Interviewer: A tyrosine partway along a beta strand is the landmark of this site, on a bacterial Zn-ribbon domain-containing OB-fold protein.

The target sequence is: MTDYNDTLSIQRDAIRPLPFSEPFWAATREKRLLVQHCPRTGVPQFFPRPVSIATGRSDLEWKEVDGLGEIYSYTVTHVGLKPFRGHEPYVVILARLDIGVDIVSNLVNFREDQLCIGQRIRPFWKPLDDGRHLLLFEPDAPLQQSNPDAP

The starting minibinder, 70 residues long, is: GDEEEEELAEVTIEHGPRDPNDPKARRFLALVLRALPSGSEEDILGAPEYISEEEAERVIARFRVRHHAQ

Predicted complex (target, then binder):
């Protein structure tokens, strides 16, 4: 099994939430994913903002979601910016959640053959020093086949 | 002068089989290049819907980006 540089080691600084993202970050303490939804259109959005992208109104609702989805796109960075020299290669994904938002994050706990478009993924919550968690993703592997005598 | 830093980082990126000219793919690339190494909220929580194609291209232009084919 080949060890890849996972991207967990890239997270360096404390994250300072903006006022409009505080419900998201508070929920991560309990490993809960809250996503804003426009009440007029039902359209979810992520990155948290003070207003609905769909309507421009400030009447967003926060809803808990399971975070299941797939890799919509990914990158592997072989030469990065100065603060992360020595941590290459690292992997960033565009996670397309089943609810219809795209989230930029990292993929962790994966084999090389799982880094592909369409790979099913689920949240992986990386602890922070202050009790919150970063939302990362890992492959949503199927349950092990346990049929021991299937010819 | 010290040898601590030369200039913009050269970035070599492997991208999945998605069309690299897809506007979503270009926006995603820009977000990767702009911010992810710092761990700030904006760096982690970026979303392709929030960046225009024009802004994405300005971000990409600040780097020497190579697409690494498999």
């Amino acid at each position: 099994m080949t060890d890849y540089n996972d991207t967990l080691s890239i997270q360096r600084d404390a994250i300072r939430p903006l006022p409009f993202s505080e419900p998201f970050w508070a929920a991560t303490r309990e490993k809960r994913l809250l996503v804003q939804h426009c009440p007029r259109t039902g359209v979810p959005q992520f990155f948290p903002r003070p207003v609905s992208i769909a309507t421009g109104r400030s009447d967003l609702e926060w809803k808990e979601v399971d975070g299941l989805g797939e890799i919509y796109s990914y990158t592997v960075t072989h030469v990065g910016l100065k603060p992360f020299r020595g941590h290459e290669p690292y992997v960033v994904i565009l996670a397309r959640l089943d609810i219809g938002v795209d989230i930029v994050s990292n993929l962790v706990n994966f084999r090389e053959d799982q880094l592909c478009i369409g790979q099913r993924i689920r949240p992986f919550w990386k602890p922070l020093d202050d009790g919150r968690h970063l939302l990362l993703f890992e492959p949503d592997a199927p349950l092990q086949q346990s049929n021991p005598d299937a010819p | 002068g010290d040898e601590e830093e030369e200039e913009l980082a050269e970035v070599t990126i492997e991208h999945g089989p998605r069309d690299p000219n897809d506007p979503k793919a270009r926006r995603f690339l820009a977000l990767v290049l702009r911010a992810l190494p710092s761990g700030s909220e904006e760096d982690i929580l970026g979303a392709p819907e929030y960046i225009s194609e024009e802004e994405a291209e300005r971000v990409i232009a600040r780097f020497r980006v190579r697409h690494h084919a498999q």

How do they meet?

Designer: Every structure and outcome here is computed, not measured. Your tyrosine is target Tyr74, and the binder's first strand pairs with that same target strand at Val76 and His78. The binder's second helix sets Phe28 among target Tyr74, Val92, Leu94, Val104 and their neighbours, and the following loop reaches target Phe47 and Arg49. This design is our reference until a candidate improves on it.

Interviewer: What happens with the binder mutations Leu36Phe and Glu41Gln?

Designer: They are predicted to be neutral. Position 36, in the second helix, trades target Val104 for Phe84 and Tyr90, while Gln41 in the loop meets target Leu134. The new contacts bring no net advantage, so the reference stays.

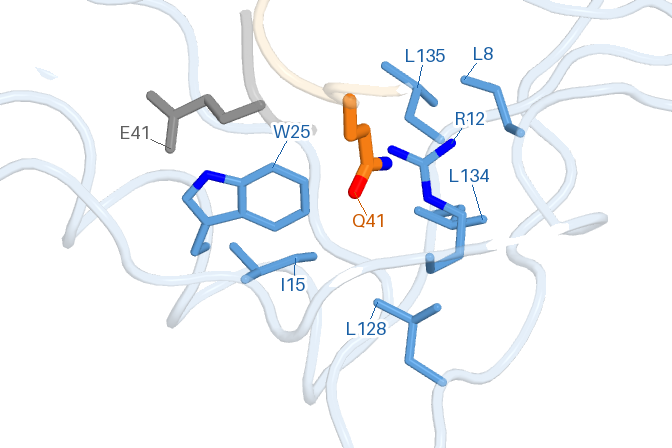
Glu41Gln near target Ile15, Trp25 and Leu134, with the old side chain gray, the new one orange and target residues blue. Throughout, dashed lines are the polar contacts of just the one model drawn; only those that persist from model to model count as bonds in the text.

Interviewer: And Glu5Asn, Arg18Gln and Phe28Met?

Designer: That candidate is predicted to bind worse. Met28 loses the phenylalanine's whole patch, and the strand slips in register, pairing binder Thr12 instead of Glu14 with target Val76. Position 5 stays off the interface and position 18 still touches target Tyr72, so I suspect the missing ring.

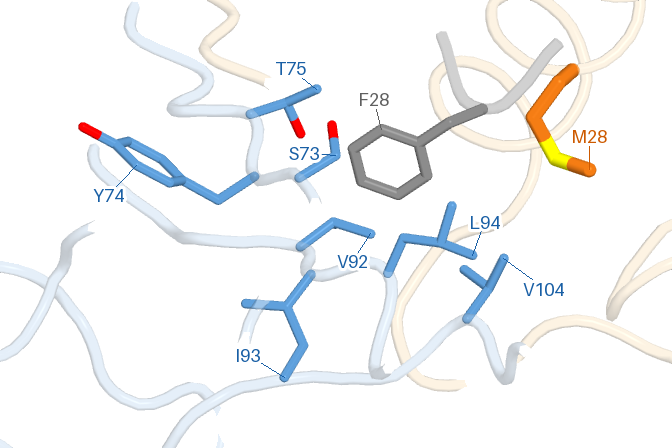
Phe28Met with target Tyr74, Val92, Leu94 and Val104.

Interviewer: What about Gly16Tyr with Glu42Pro?

Designer: Predicted affinity increases, and this becomes the reference. Glycine only grazed target Tyr74, whereas Tyr16 lies against it, pairs with its backbone and hydrogen-bonds to target Ser73, which binder His15 releases. Loop position 42 has no lasting contact either way. Tyrosine suits a strand better than flexible glycine, so extended pairing is the likely explanation.

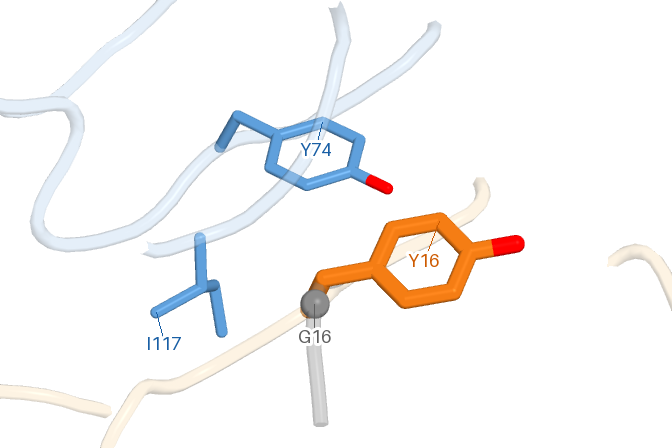
Gly16Tyr beside target Tyr74 and Ile117.

Interviewer: From there, how do Ala9Lys, Tyr16Leu and Phe28Met fare?

Designer: They are predicted to diminish binding sharply. Leu16 keeps the pairing with target Tyr74 but loses the bond to Ser73, and Lys9 in the first helix reaches target Leu81. Met28 touches only target Tyr72 and Leu94. Methionine again seems a poor substitute for the broad ring, though it isn't changed alone.

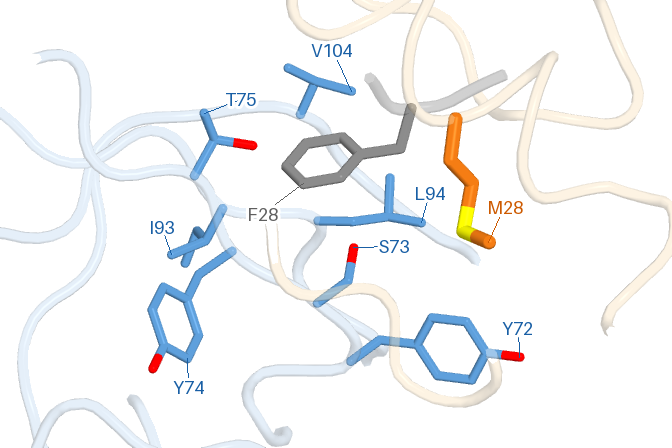
Phe28Met with target Tyr72, Tyr74 and Leu94.

Interviewer: What do Glu4Asp and Asp43Ala do?

Designer: Predicted affinity is about unchanged, and neither is kept. Position 4 in the first helix and position 43 in the loop make no stable target contact before or after. Elsewhere, binder Arg18 gains a hydrogen bond while Ile44 and Leu45 lose some packing.

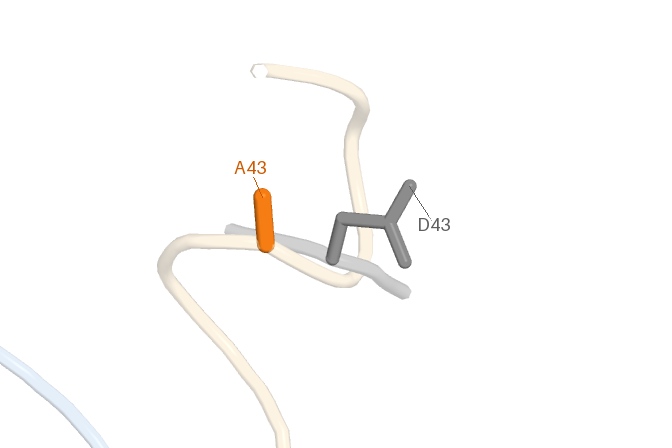
Asp43Ala, with no target residue near enough to draw.

Interviewer: Suppose we take Glu14Ile and Ile44Tyr.

Designer: The candidate is far less likely to bind, by the model. In the reference, strand residue Glu14 pairs with target Val76 and hydrogen-bonds to His78, and loop residue Ile44 touches target Ile15. The candidate can't be placed reliably, so contacts don't reveal which mutation matters.

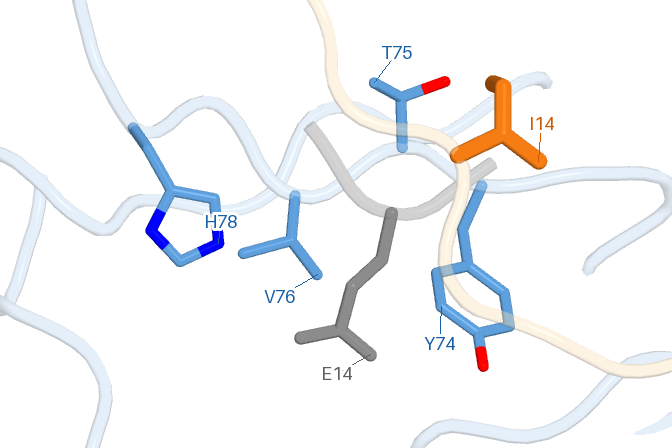
Glu14Ile with target Val76 and His78.

Interviewer: And Glu14Gln together with Leu36Arg?

Designer: Predicted affinity decreases steeply, again with no dependable pose. Glutamine removes the charge beside target His78, while arginine adds one where Leu36 brushed target Arg12 and Pro83. Repulsion between the arginines is conceivable, but only a guess.

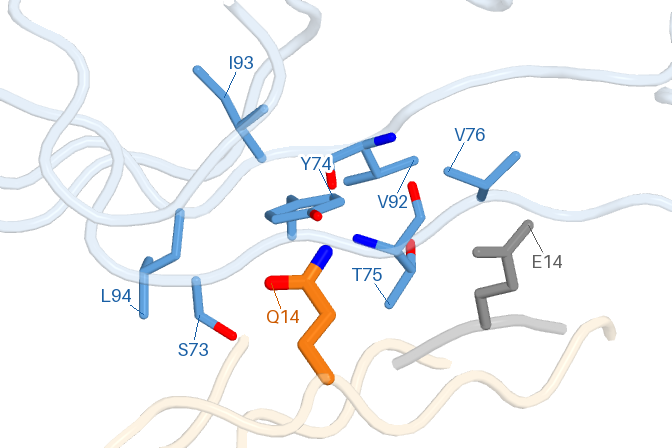
Glu14Gln, laid onto the reference pose, with target Tyr74, Thr75 and Val76.

Interviewer: How about Ile13Leu, Lys24Glu and Tyr50Asp?

Designer: The combination is predicted to be deleterious, and the pose moves. Leu13 keeps the strand's contacts with target Thr75 and Thr77, and Asp50 exchanges contact with target Phe47 for a salt bridge to Arg49. In the second helix, Lys24 lay against target Tyr72 and Leu94 and bridged to Asp102. Glu24 loses all that and faces a like charge, a plausible cause.

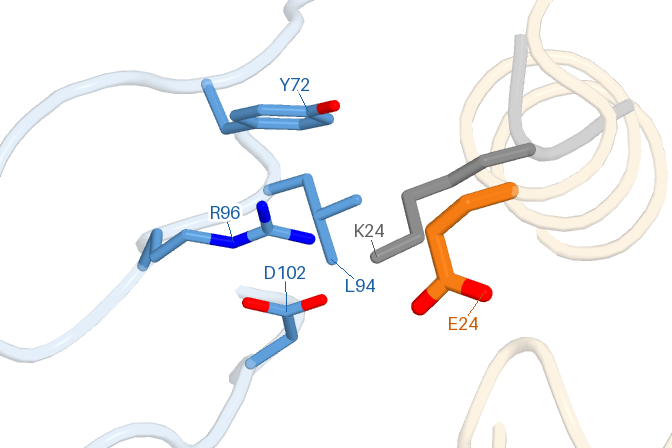
Lys24Glu among target Tyr72, Leu94, Arg96 and Asp102.

Interviewer: What if Tyr50Asp comes with Glu3Asp and Asp43Ala?

Designer: That set is predicted to boost binding, and all three carry forward. In the loop, Asp50 again gives up target Phe47 for the salt bridge to Arg49. The binder shifts, bringing Ala43 onto target Leu134 and Pro42 onto target Val92, while position 3 stays clear. Shedding a charge may help the loop settle on nonpolar surface, but Asp43Ala and Tyr50Asp have each appeared without a gain, so neither earns sole credit.

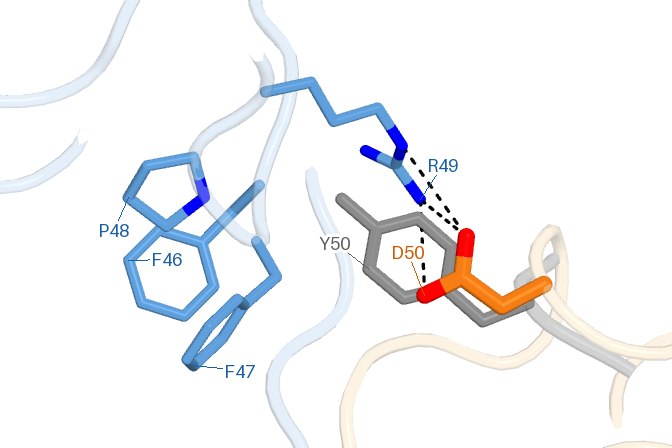
Tyr50Asp beside target Phe46, Phe47 and Arg49.

Interviewer: What comes of His15Arg and Glu49Lys?

Designer: This candidate is predicted to bind much worse. Strand residue His15 only skimmed target Ser73 through Thr75, and loop residue Glu49 sat near target Asp102, where a positive charge might seem welcome. Yet no convincing complex emerges, and the old contacts don't explain why.

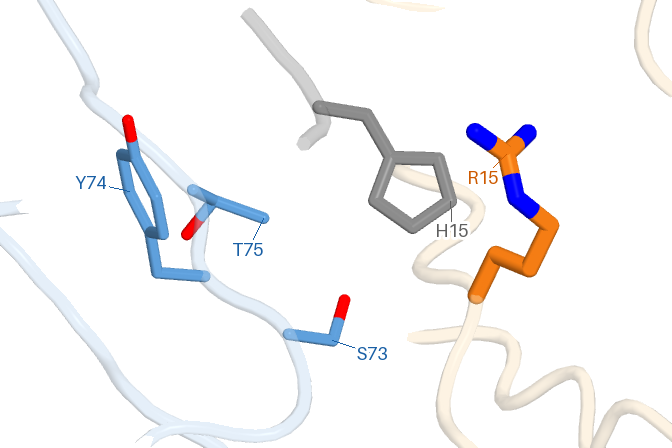
His15Arg, superposed on the reference pose, with target Ser73, Tyr74 and Thr75.

Interviewer: And Glu10Lys, Leu36Ile and Gly46Leu?

Designer: They are predicted to be strongly deleterious, leaving the pose uncertain. Glu10, in the first helix, formed a salt bridge with target Arg85, which lysine could repel. Leu36 and Gly46 had only glancing contacts, but branching in the helix or bulk in the loop might also contribute.

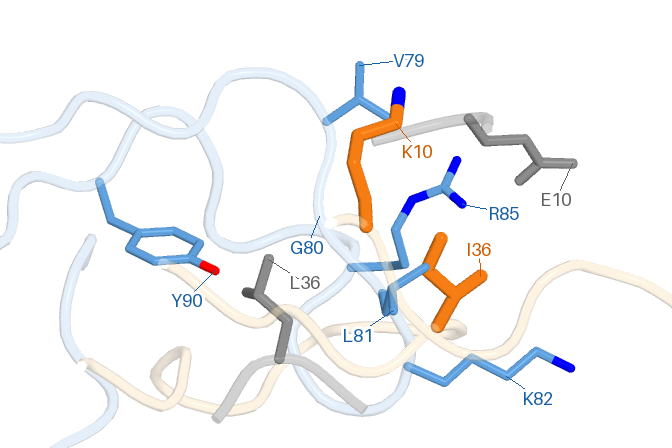
Leu36Ile and Glu10Lys, laid onto the reference pose, with target Leu81, Lys82, Arg85 and Tyr90.

Interviewer: Where do Thr12Glu and Pro17Ala lead?

Designer: The pair is predicted to be beneficial and gives a new reference. Both lie in the strand. Glu12 retains backbone bonds to target His78 and Val79, though it stops packing against His78, and Ala17 is as peripheral as proline was. Binder Asp22 and Lys24 replace Arg18 against target Tyr72, and binder Gln70 hydrogen-bonds to target Tyr74. Removing proline may let the strand's end relax, but the mutations aren't separated.

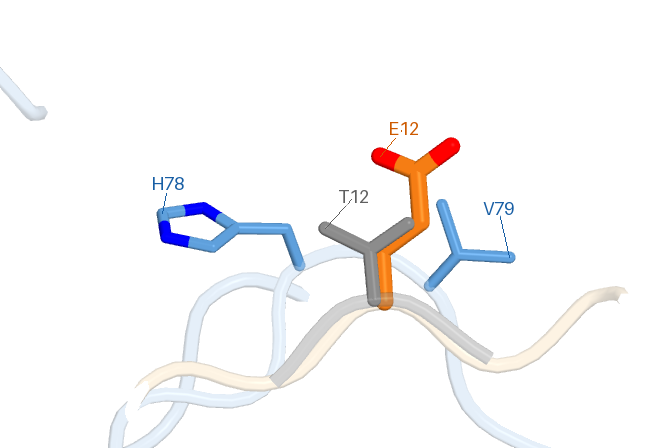
Thr12Glu next to target His78 and Val79.

Interviewer: What about Ile13Val and Tyr16Phe?

Designer: Predicted affinity holds level, so the reference stands. Val13 still touches target Thr75 and Thr77, and Phe16 keeps the backbone bonds and the packing against target Tyr74. The binder tyrosine's hydroxyl appears dispensable.

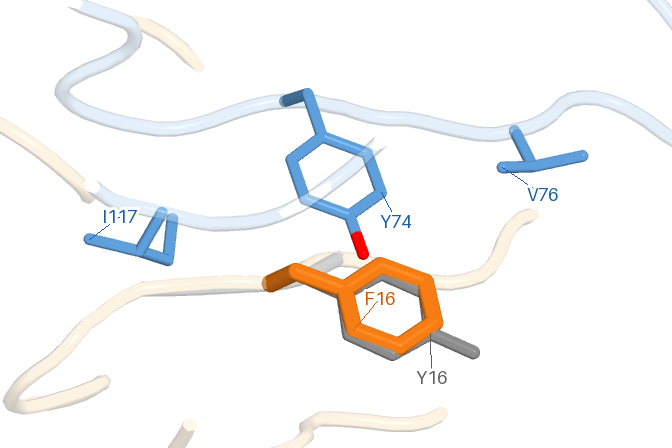
Tyr16Phe with target Tyr74, Val76 and Ile117.

Interviewer: And Glu14Ala with Ala43Gln?

Designer: These are also predicted to be neutral. Ala14 loses the side-chain contacts with target His78 but still pairs with Val76, suggesting that the backbone matters most here. Gln43 leaves target Ser105 and stays on Leu134.

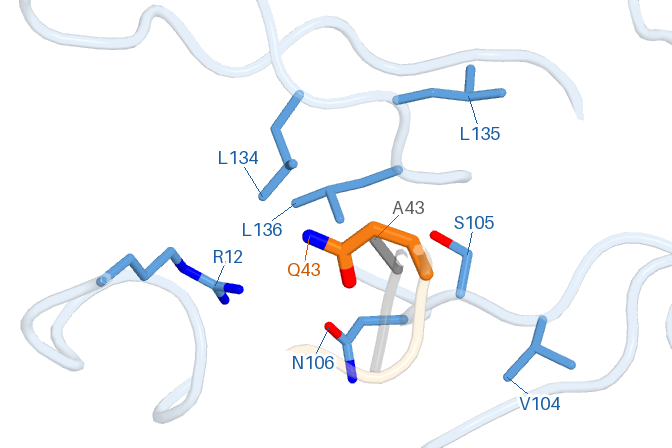
Ala43Gln near target Ser105, Asn106 and Leu134.

Interviewer: How does a candidate with Glu14Ala, Tyr16Phe and Lys24Tyr compare?

Designer: It is about as likely to bind as the reference, by the model, and isn't adopted. The strand pairing survives. Tyr24 keeps the contacts with target Tyr72 and Leu94 and offers Asp102 a hydrogen bond in place of the salt bridge, so a positive charge seems optional there.

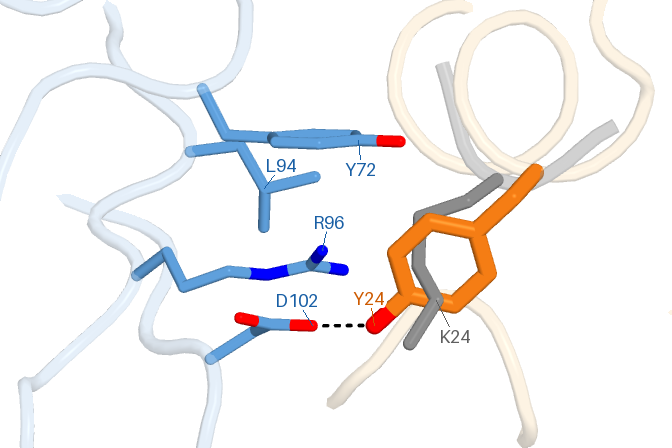
Lys24Tyr among target Tyr72, Leu94, Arg96 and Asp102.

Interviewer: What is the effect of His15Glu and Ala17Asn?

Designer: Predicted affinity decreases. In this reference, His15 hydrogen-bonds to target Ser73 and rests on Thr75, whereas Glu15 hardly engages. Asn17 picks up a bond to target Ser73, but the pose shifts, binder Tyr16 loses its own bond there, and binder Asp22 and Lys24 stop packing against target Tyr72. The new bond apparently can't compensate.

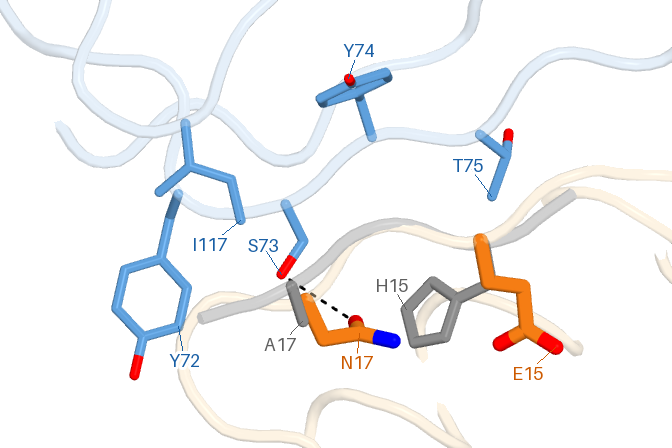
Ala17Asn and His15Glu along target Tyr72, Ser73, Tyr74 and Thr75.

Interviewer: And Ile13Met with Glu14Gln?

Designer: That candidate is predicted to bind about equally well. Met13 keeps target Thr75 but not Thr77. Gln14 loses the hydrogen bond to target His78 while preserving the backbone pairing. This points toward Leu36Arg in the earlier Glu14Gln candidate, although the reference has since changed.

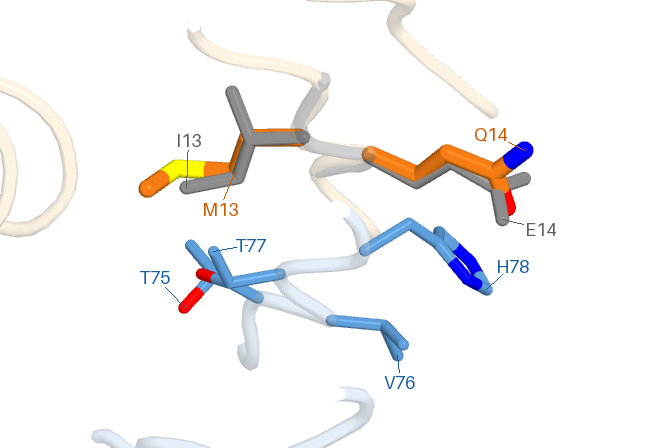
Glu14Gln and Ile13Met along target Thr75, Val76, Thr77 and His78.

Interviewer: What happens with Val11Gln and Pro42Asp?

Designer: They are predicted to diminish binding. Gln11, just before the strand, touches target Leu81 as valine did. Asp42 loses proline's contacts with target Val92 and Asn106, and binder Ile44 comes off target Trp25. A carboxylate probably suits this largely nonpolar surface poorly, and the loop may miss proline's rigidity.

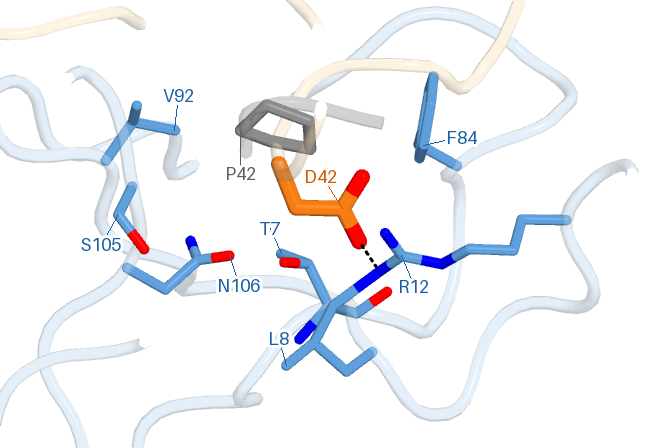
Pro42Asp near target Val92, Ser105 and Asn106.

Interviewer: How about Leu29Trp and Glu41Tyr?

Designer: By the model, that candidate is less likely to bind. Position 29, in the second helix, only grazes target Thr75 either way. Position 41 moves from target Leu134 to Val92, while binder Pro42, Ala43 and Ile44 lose target Val92, Leu134 and Ile15, respectively. The tyrosine seems to displace its loop neighbours.

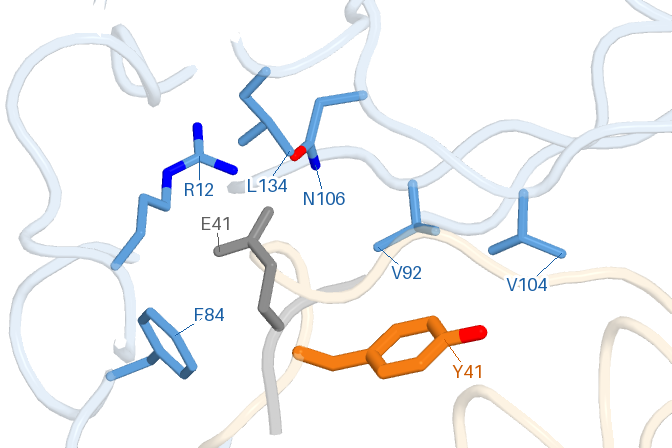
Glu41Tyr with target Val92, Val104 and Leu134.

Interviewer: Which design comes out best overall?

Designer: The one carrying Glu3Asp, Thr12Glu, Gly16Tyr, Pro17Ala, Glu42Pro, Asp43Ala and Tyr50Asp. It is predicted to bind far better than the start, with a confidently modelled interface.

Its sequence is: GDDEEEELAEVEIEHYARDPNDPKARRFLALVLRALPSGSEPAILGAPEDISEEEAERVIARFRVRHHAQ

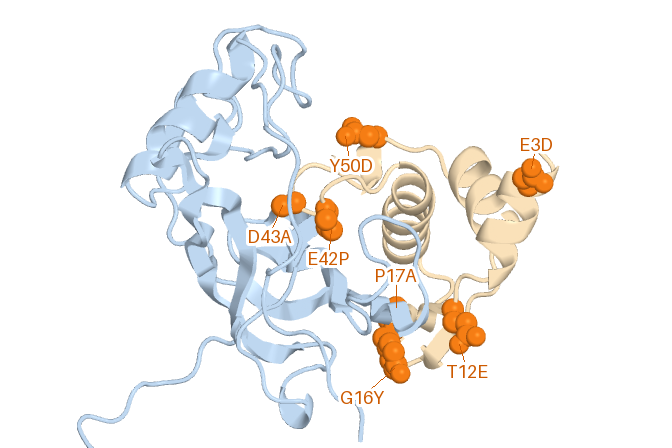
The whole final complex, with the target pale blue, the binder pale orange and side chains that differ from the start as orange spheres.

Interviewer: So what does this target want from a binder?

Designer: The predictions favor a strand, binder positions 12 to 16, whose backbone pairs with target Tyr74 through Val79. They favor an aromatic ring at 16 and histidine at 15, while 13 accepts several nonpolar side chains and 14 tolerates alanine or glutamine. In the second helix, they favor phenylalanine at 28 against target Val92, Leu94 and Val104, and lysine or tyrosine at 24 to engage target Tyr72 and Asp102.

They also favor compact, nonpolar Pro42 and Ala43 in the binder's loop, with glutamine tolerated at 43, and acids at binder positions 10 and 50 facing target Arg85 and Arg49. Because the mutations come in groups, the warnings are inferences: avoid methionine at 28, acids at 15, 24 or 42, positive charges at 10, 15 or 36, and a bulky ring at 41.